# A minibinder for a Streptomyces pierisin-like protein

The target is a pierisin-like domain-containing protein from Streptomyces.

Target sequence: MHPFSTTERVRVYTATSPVTELLVPARAIVAPARVFRGDSRDPSEIFLTGFRVRSDFTNTDLKEYGLRNAPSPWLGCSRRAREAACFPQRSRGTTWVYEIESPGIGIEMNRVIGINYVFRHEQEIVFVHDVPPSRIVRAERWSWGTPTGRVAAHHLREQATVPHAT

Starting minibinder sequence: MFNVRIEVDGKQAYLSKSDEDTFPYIEQQPEEEKKRLAKENGLEDLVERLEKVTSDEELEEVIQEILALMKKKGKHVIILVAERVEEQ

Modelled complex:
Amino acid sequence: MHPFSTTERVRVYTATSPVTELLVPARAIVAPARVFRGDSRDPSEIFLTGFRVRSDFTNTDLKEYGLRNAPSPWLGCSRRAREAACFPQRSRGTTWVYEIESPGIGIEMNRVIGINYVFRHEQEIVFVHDVPPSRIVRAERWSWGTPTGRVAAHHLREQATVPHAT
Amino acid sequence: MFNVRIEVDGKQAYLSKSDEDTFPYIEQQPEEEKKRLAKENGLEDLVERLEKVTSDEELEEVIQEILALMKKKGKHVIILVAERVEEQ
Repeated sequence: MHPFSTTERVRVYTATSPVTELLVPARAIVAPARVFRGDSRDPSEIFLTGFRVRSDFTNTDLKEYGLRNAPSPWLGCSRRAREAACFPQRSRGTTWVYEIESPGIGIEMNRVIGINYVFRHEQEIVFVHDVPPSRIVRAERWSWGTPTGRVAAHHLREQATVPHAT
Repeated sequence: MFNVRIEVDGKQAYLSKSDEDTFPYIEQQPEEEKKRLAKENGLEDLVERLEKVTSDEELEEVIQEILALMKKKGKHVIILVAERVEEQ
């Protein structure tokens, strides 16, 4: 059994975004060593730009985001590559799964919503801040639930302008 | 009262002292590494001020100075401020 739950008022400041304020269970605040994000955009773009939050979205209600897919500023990631591969449900057959090392402070959705969360299997951690390209270390191509290729960020950057065919 | 974490270019540059671990699931970095990174980014005096703030106004003032400095240096910075609220 867990001890008493506590609630944190968390304010997040970045150079590029308005202040975001959240009320979350303290146990939901995490700093994961590694997360994965599914995204259909190509590694040549993502390794250059990173992932950016949509700061023009103002709905910070995590339950509306998690249960009802409400438009929100969050960057959704998973602790597992396979689950991240399913995130872009609008992608047909092929997606990229980006491996991110030390993305920053995240919010673990299973601890916000609880044991009956219907999407509990996704093991989602959301970020309210950008993920800089320096933290994105690898992209893995997935097709129909199977990894089919891999590109390391430093190899792509060292190859300069030569396209990588994999 | 306020628990503050600063990341600069994806590395922890500051984590305030807490008797109760406001961020209990966050692995702390060695203090020497945090001090080195704060000094490298010109934050040493500002983080020292952060440890002495006693009000929201003072806190906000220091945070805005940090944000302005990091923007001037072209550094990516994330600042988290946590404050525990009573459960009712």

Every structure and binding outcome described here is a computational prediction, not a measurement.

## The first strand

The first variant, R5→Y, outperforms the starting design in silico and becomes the baseline. Both side chains reach from the binder's first strand to target I105, and an aromatic ring is plausibly a better partner for isoleucine than a flexible, charged arginine. The binder also shifts, so the gain need not be local. Its F23 moves from target I29 to V10, its L67 meets target T20, and its V77 gains a backbone hydrogen bond to target T14. Binder Y25 and D56 let go of target R27 and R11, respectively.

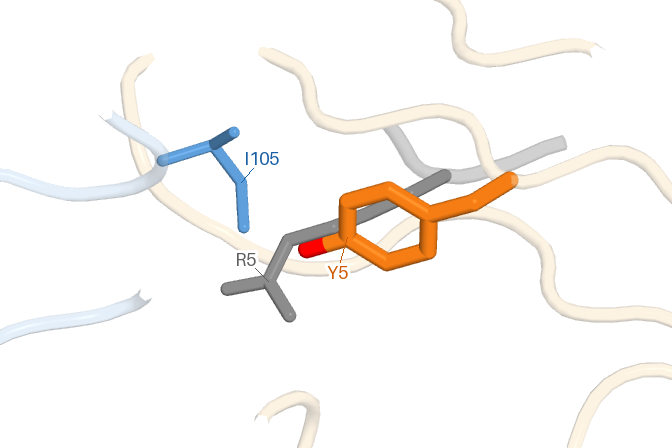
R5→Y beside target I105, with the old side chain in gray, the new one in orange and the target in blue. Each close-up shows one of several predicted models, with close polar atoms joined by dashes; the description keeps to bonds found in a majority of the models.

## The third strand and its neighbors

A82→D, in the binder's third strand, leaves predicted binding about the same, and the baseline stands. Alanine rests against target T7, whereas aspartate brings a negative charge close to target E8. Binder R84 meanwhile forms a salt bridge with that glutamate, which may offset the repulsion and some lost packing elsewhere.

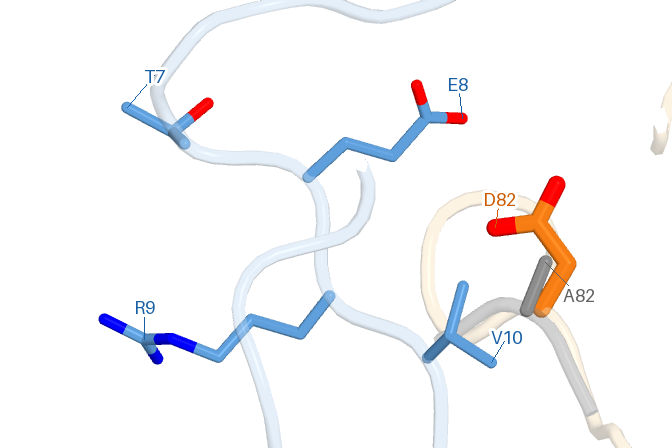
A82→D with target T7, E8, R9 and V10.

The pair I63→L/I79→N is predicted to bind far more weakly and is dropped. Binder positions 63, in the third helix, and 79, in the third strand, both still touch target Y13, and the main chain at 79 keeps its hydrogen bond to that residue. The binder shifts, however, giving up contacts with target V10, T14 and T20 while gaining polar ones with R9, R11 and R135. Asparagine is more polar than isoleucine and less suited to a strand, a possible cause, but this variant cannot separate the two substitutions.

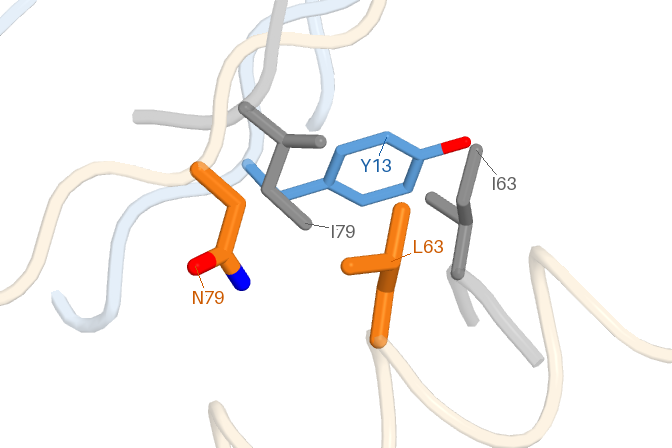
I63→L/I79→N around target Y13.

Farther along the third strand, E83→K underperforms the baseline in silico and is not kept. The glutamate lies against target R9 and L23, forms a salt bridge with R11, and pairs its backbone with that of R9. Lysine only grazes target E8 and R9. A positive charge near these arginines is probably repelled, costing the backbone pairing along with the salt bridge.

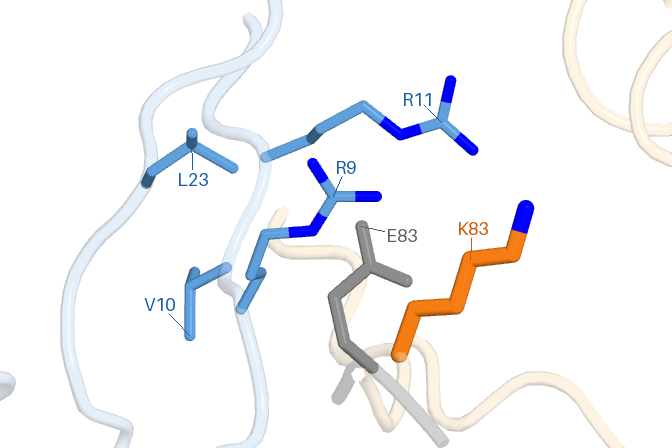
E83→K with target R9, V10, R11 and L23.

With T22→M/I79→L, the design is level with the baseline by the score, and neither substitution is retained. In a binder loop, T22 only brushes target T7, while methionine settles against E8. Binder L79 preserves both the packing and the backbone hydrogen bond with target Y13. Binder V85 gains contacts with target T7 and R9, but packing on target T20, I29 and V128 disappears, so gains and losses may cancel.

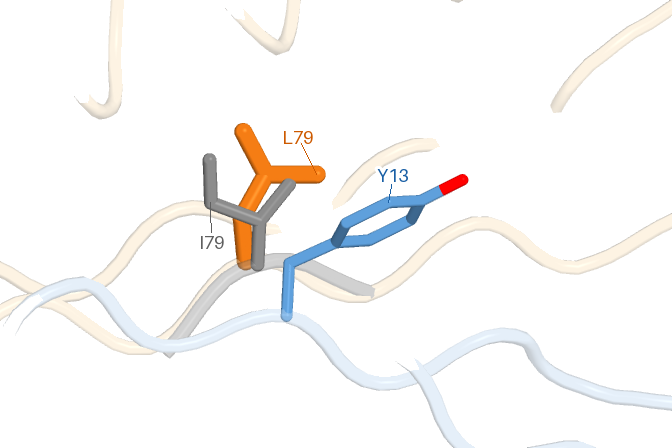
I79→L beside target Y13.

L80→G/E83→T is predicted to strengthen binding, and both third-strand substitutions join R5→Y in the baseline. Binder L80 sits among target V10, V12, I29 and I105, whereas glycine scarcely reaches the target. Binder T83 gives up the glutamate's packing and its salt bridge to target R11 but, unlike lysine, keeps the backbone bond to R9. That bond may therefore matter more than the charge pair.

These local losses do not explain an improvement, though the accompanying shift might. Binder F23 returns from target V10 to I29, and binder P24 and Y25 meet target A26 and R27, as the bond from binder V77 to target T14 is lost. A less bulky strand may let the loop settle better, but neither substitution can be credited alone.

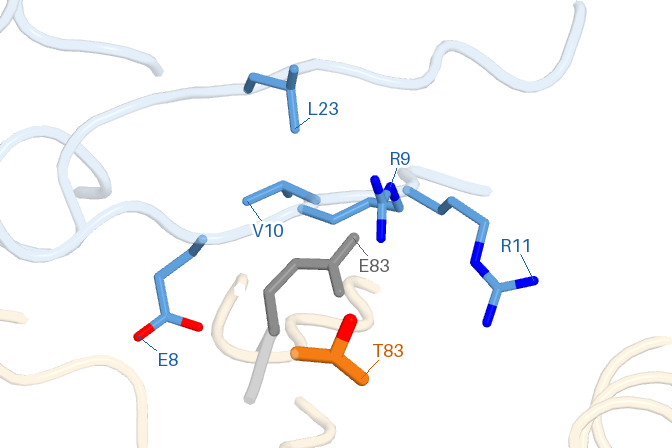
E83→T with target E8, R9, V10, R11 and L23.

## The helices and loops

In the binder's third helix, D56→E makes no appreciable difference in silico, so aspartate stays. In the current baseline D56 again forms a salt bridge with target R11, and glutamate does the same. The flexible arginine can apparently accommodate either length of acid.

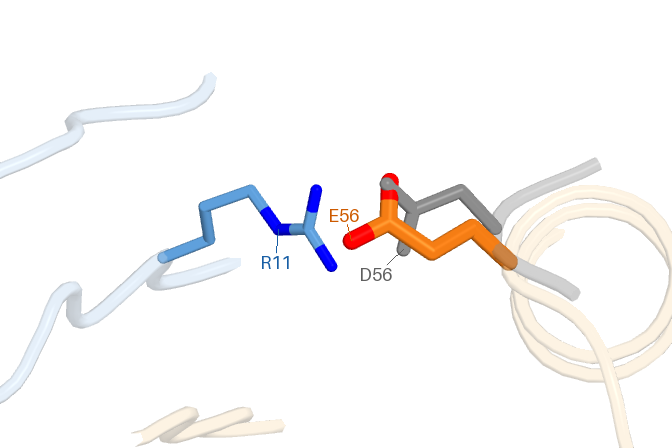
D56→E beside target R11.

The loop variant P24→A is superior by the score and becomes the new baseline. Proline touches target A26, while alanine has no lasting contact with the target. Its neighbors gain instead: binder T22 hydrogen-bonds to target E8 and binder I26 reaches target I29, although binder I79 stops packing against target Y13. Removing the proline ring's constraint on the backbone may free the loop to place these neighbors better.

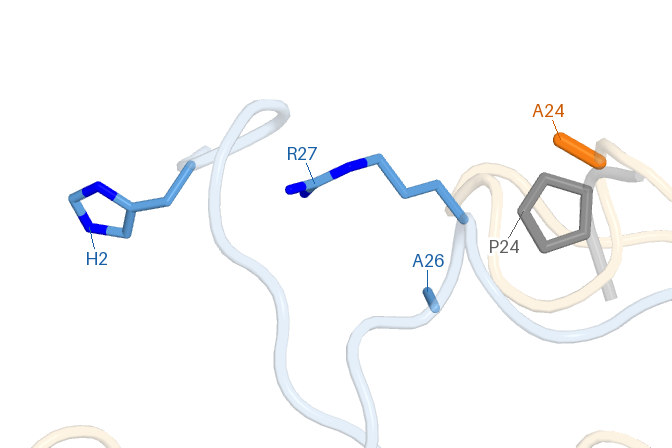
P24→A with target H2, A26 and R27.

K34→R, in the binder's first helix, is predicted to bind about as tightly as the baseline and is set aside. Neither side chain engages the target consistently, and the charge is conserved. A new contact between binder I78 and target G104 brings no evident benefit.

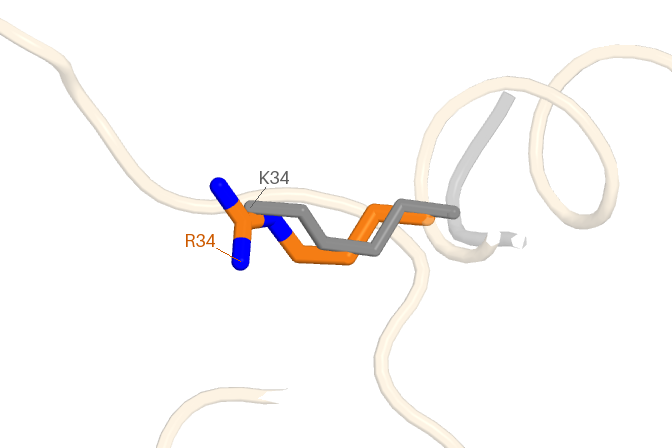
K34→R, with no target residue near enough to be drawn.

Tried again on the baseline that carries A24, D56→E neither outperforms nor underperforms it in silico. Either acid pairs with target R11, as before, and the binder keeps D56.

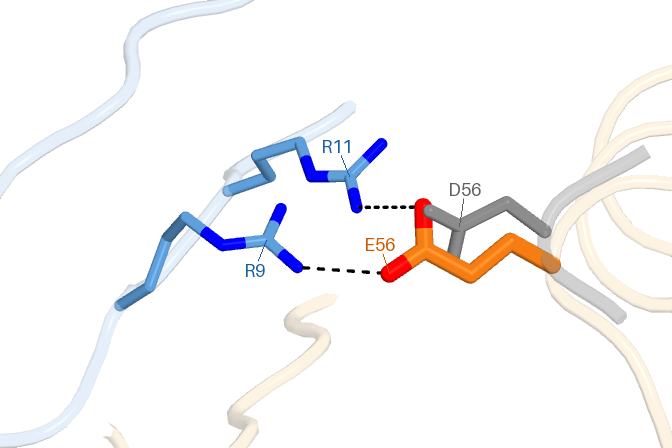
D56→E with target R9 and R11.

At the binder's amino terminus, M1→G has essentially no predicted effect and is not adopted. Neither residue holds a contact with the target. Elsewhere binder D19 approaches the like charge of target E8, binder I26 leaves target I29, and the salt bridge from binder D56 to target R11 opens. The unchanged outcome suggests that these particular interactions are not decisive.

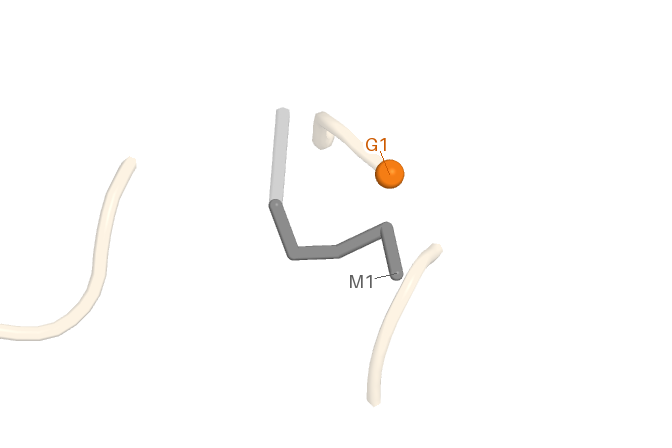
M1→G, with the old binder laid onto the new pose and no target residue near enough to be drawn.

## The end of the third strand and the loop after the first

R84→Q matches the baseline by the score, and arginine remains. Glutamine loses the packing against target T6 but preserves the backbone hydrogen bond to target E8. A positive charge seems dispensable at this end of the binder's strand.

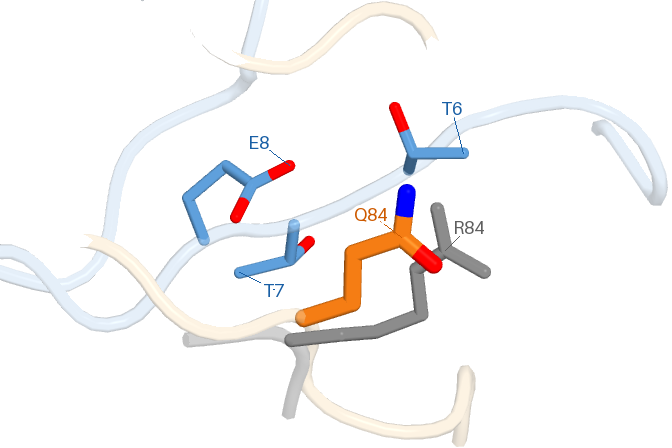
R84→Q with target T6, T7 and E8.

G10→N, in the loop after the binder's first strand, is predicted to weaken binding and is discarded. Glycine makes a backbone hydrogen bond to target S102. Asparagine bonds to the backbone of S102 and also leans on target R135, so the contacts alone do not explain the decline. Glycine permits backbone angles that are costly for most residues, and this loop may depend on that freedom or on the close approach it allows.

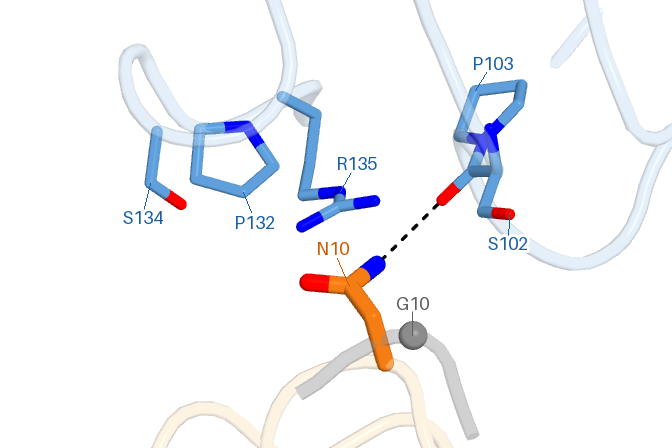
G10→N with target S102, P103, P132, S134 and R135.

## Around target Y13 and E8

On its own, I63→L leaves predicted binding much as it was and is not carried forward. Leucine packs against target Y13 just as isoleucine does, and binder I79 regains its contact with that residue. This points to I79→N as the likelier cause of the large loss in the earlier pair, although the baseline has changed in between.

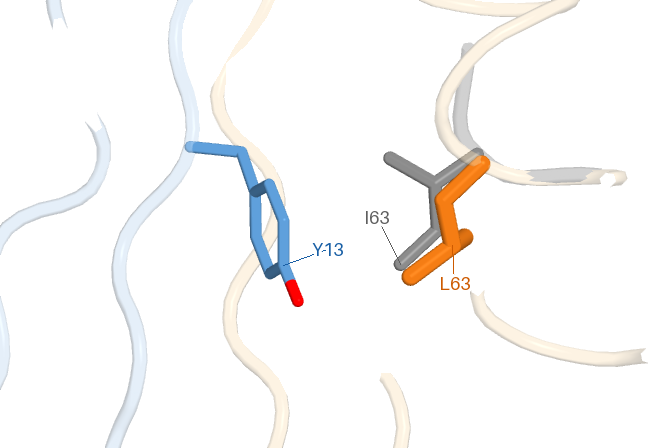
I63→L beside target Y13.

The variant R84→K performs on a par with the baseline in silico, so arginine again stays. Lysine keeps the backbone hydrogen bond to target E8 and trades packing on T6 for a salt bridge with E8, which binder A82 now touches too. Arginine, glutamine and lysine fare alike, consistent with their shared backbone bond mattering more than the side chain.

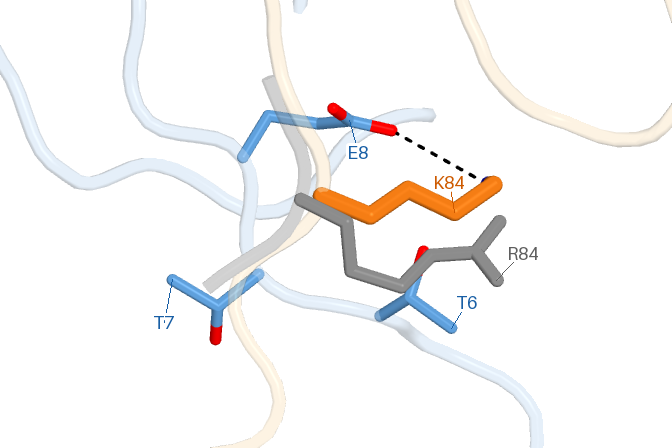
R84→K with target T6, T7 and E8.

L67→F, in the binder's third helix, is predicted neither to strengthen nor to weaken binding appreciably, and leucine is retained. The larger ring keeps the contacts with target Y13 and T14 and extends to A15. Binder E60 gains a salt bridge with target R11, and binder I78 moves from target H129 to T14. The site appears to tolerate extra hydrophobic bulk without rewarding it.

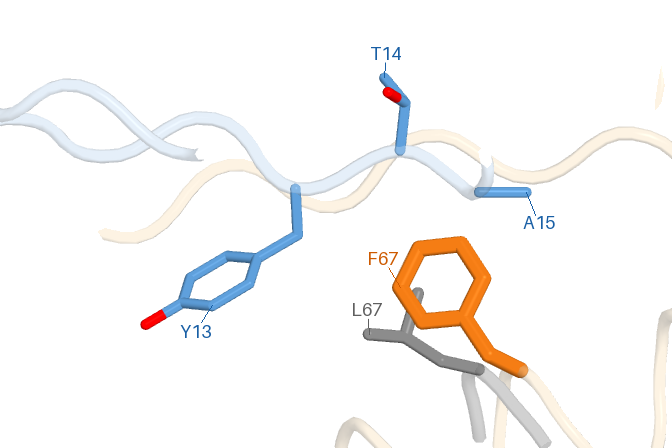
L67→F with target Y13, T14 and A15.

## The whole interface

The best design carries R5→Y/P24→A/L80→G/E83→T. It is predicted to bind far more tightly than the starting design, and its interface is modelled with confidence.

Final sequence: MFNVYIEVDGKQAYLSKSDEDTFAYIEQQPEEEKKRLAKENGLEDLVERLEKVTSDEELEEVIQEILALMKKKGKHVIIGVATRVEEQ

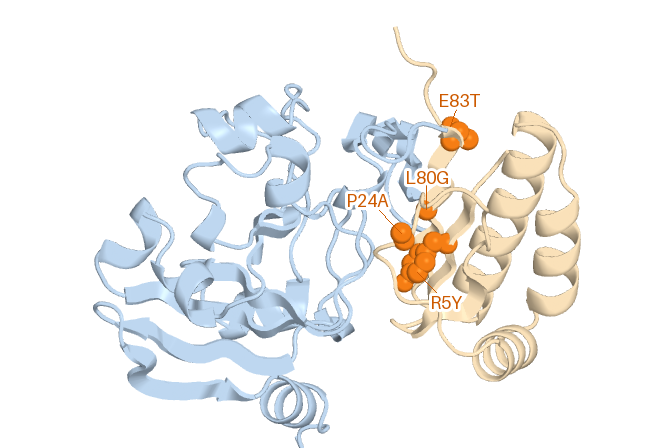
The final complex, with the target in pale blue, the binder in pale orange and the side chains that differ from the start as orange spheres.

The predictions favor a binder that pairs a strand with the target's own, joining the backbones of binder I79, V81, T83 and V85 to those of target Y13, R11, R9 and T7. Along it they favor isoleucine or probably leucine at 79, and glycine at 80 together with threonine at 83, while 84 accepts several long polar side chains. The binder's third helix covers target Y13 with a hydrogen bond from E60, an aliphatic residue at 63, and leucine or phenylalanine at 67. Either acid serves at binder position 56, opposite target R11.

Around this core, the predictions favor tyrosine at binder position 5 against target I105, and glycine at binder position 10. They prefer alanine to proline at 24, in a binder loop where T22 bonds to target E8 and F23, Y25 and I26 cover target R27 and I29 through A31. They disfavor lysine at 83 near the target's arginines, asparagine at 10 and, less certainly, asparagine at 79. Added salt bridges bring no consistent predicted gain, so preserving the backbone pairing and the fit of the loops appears to matter more.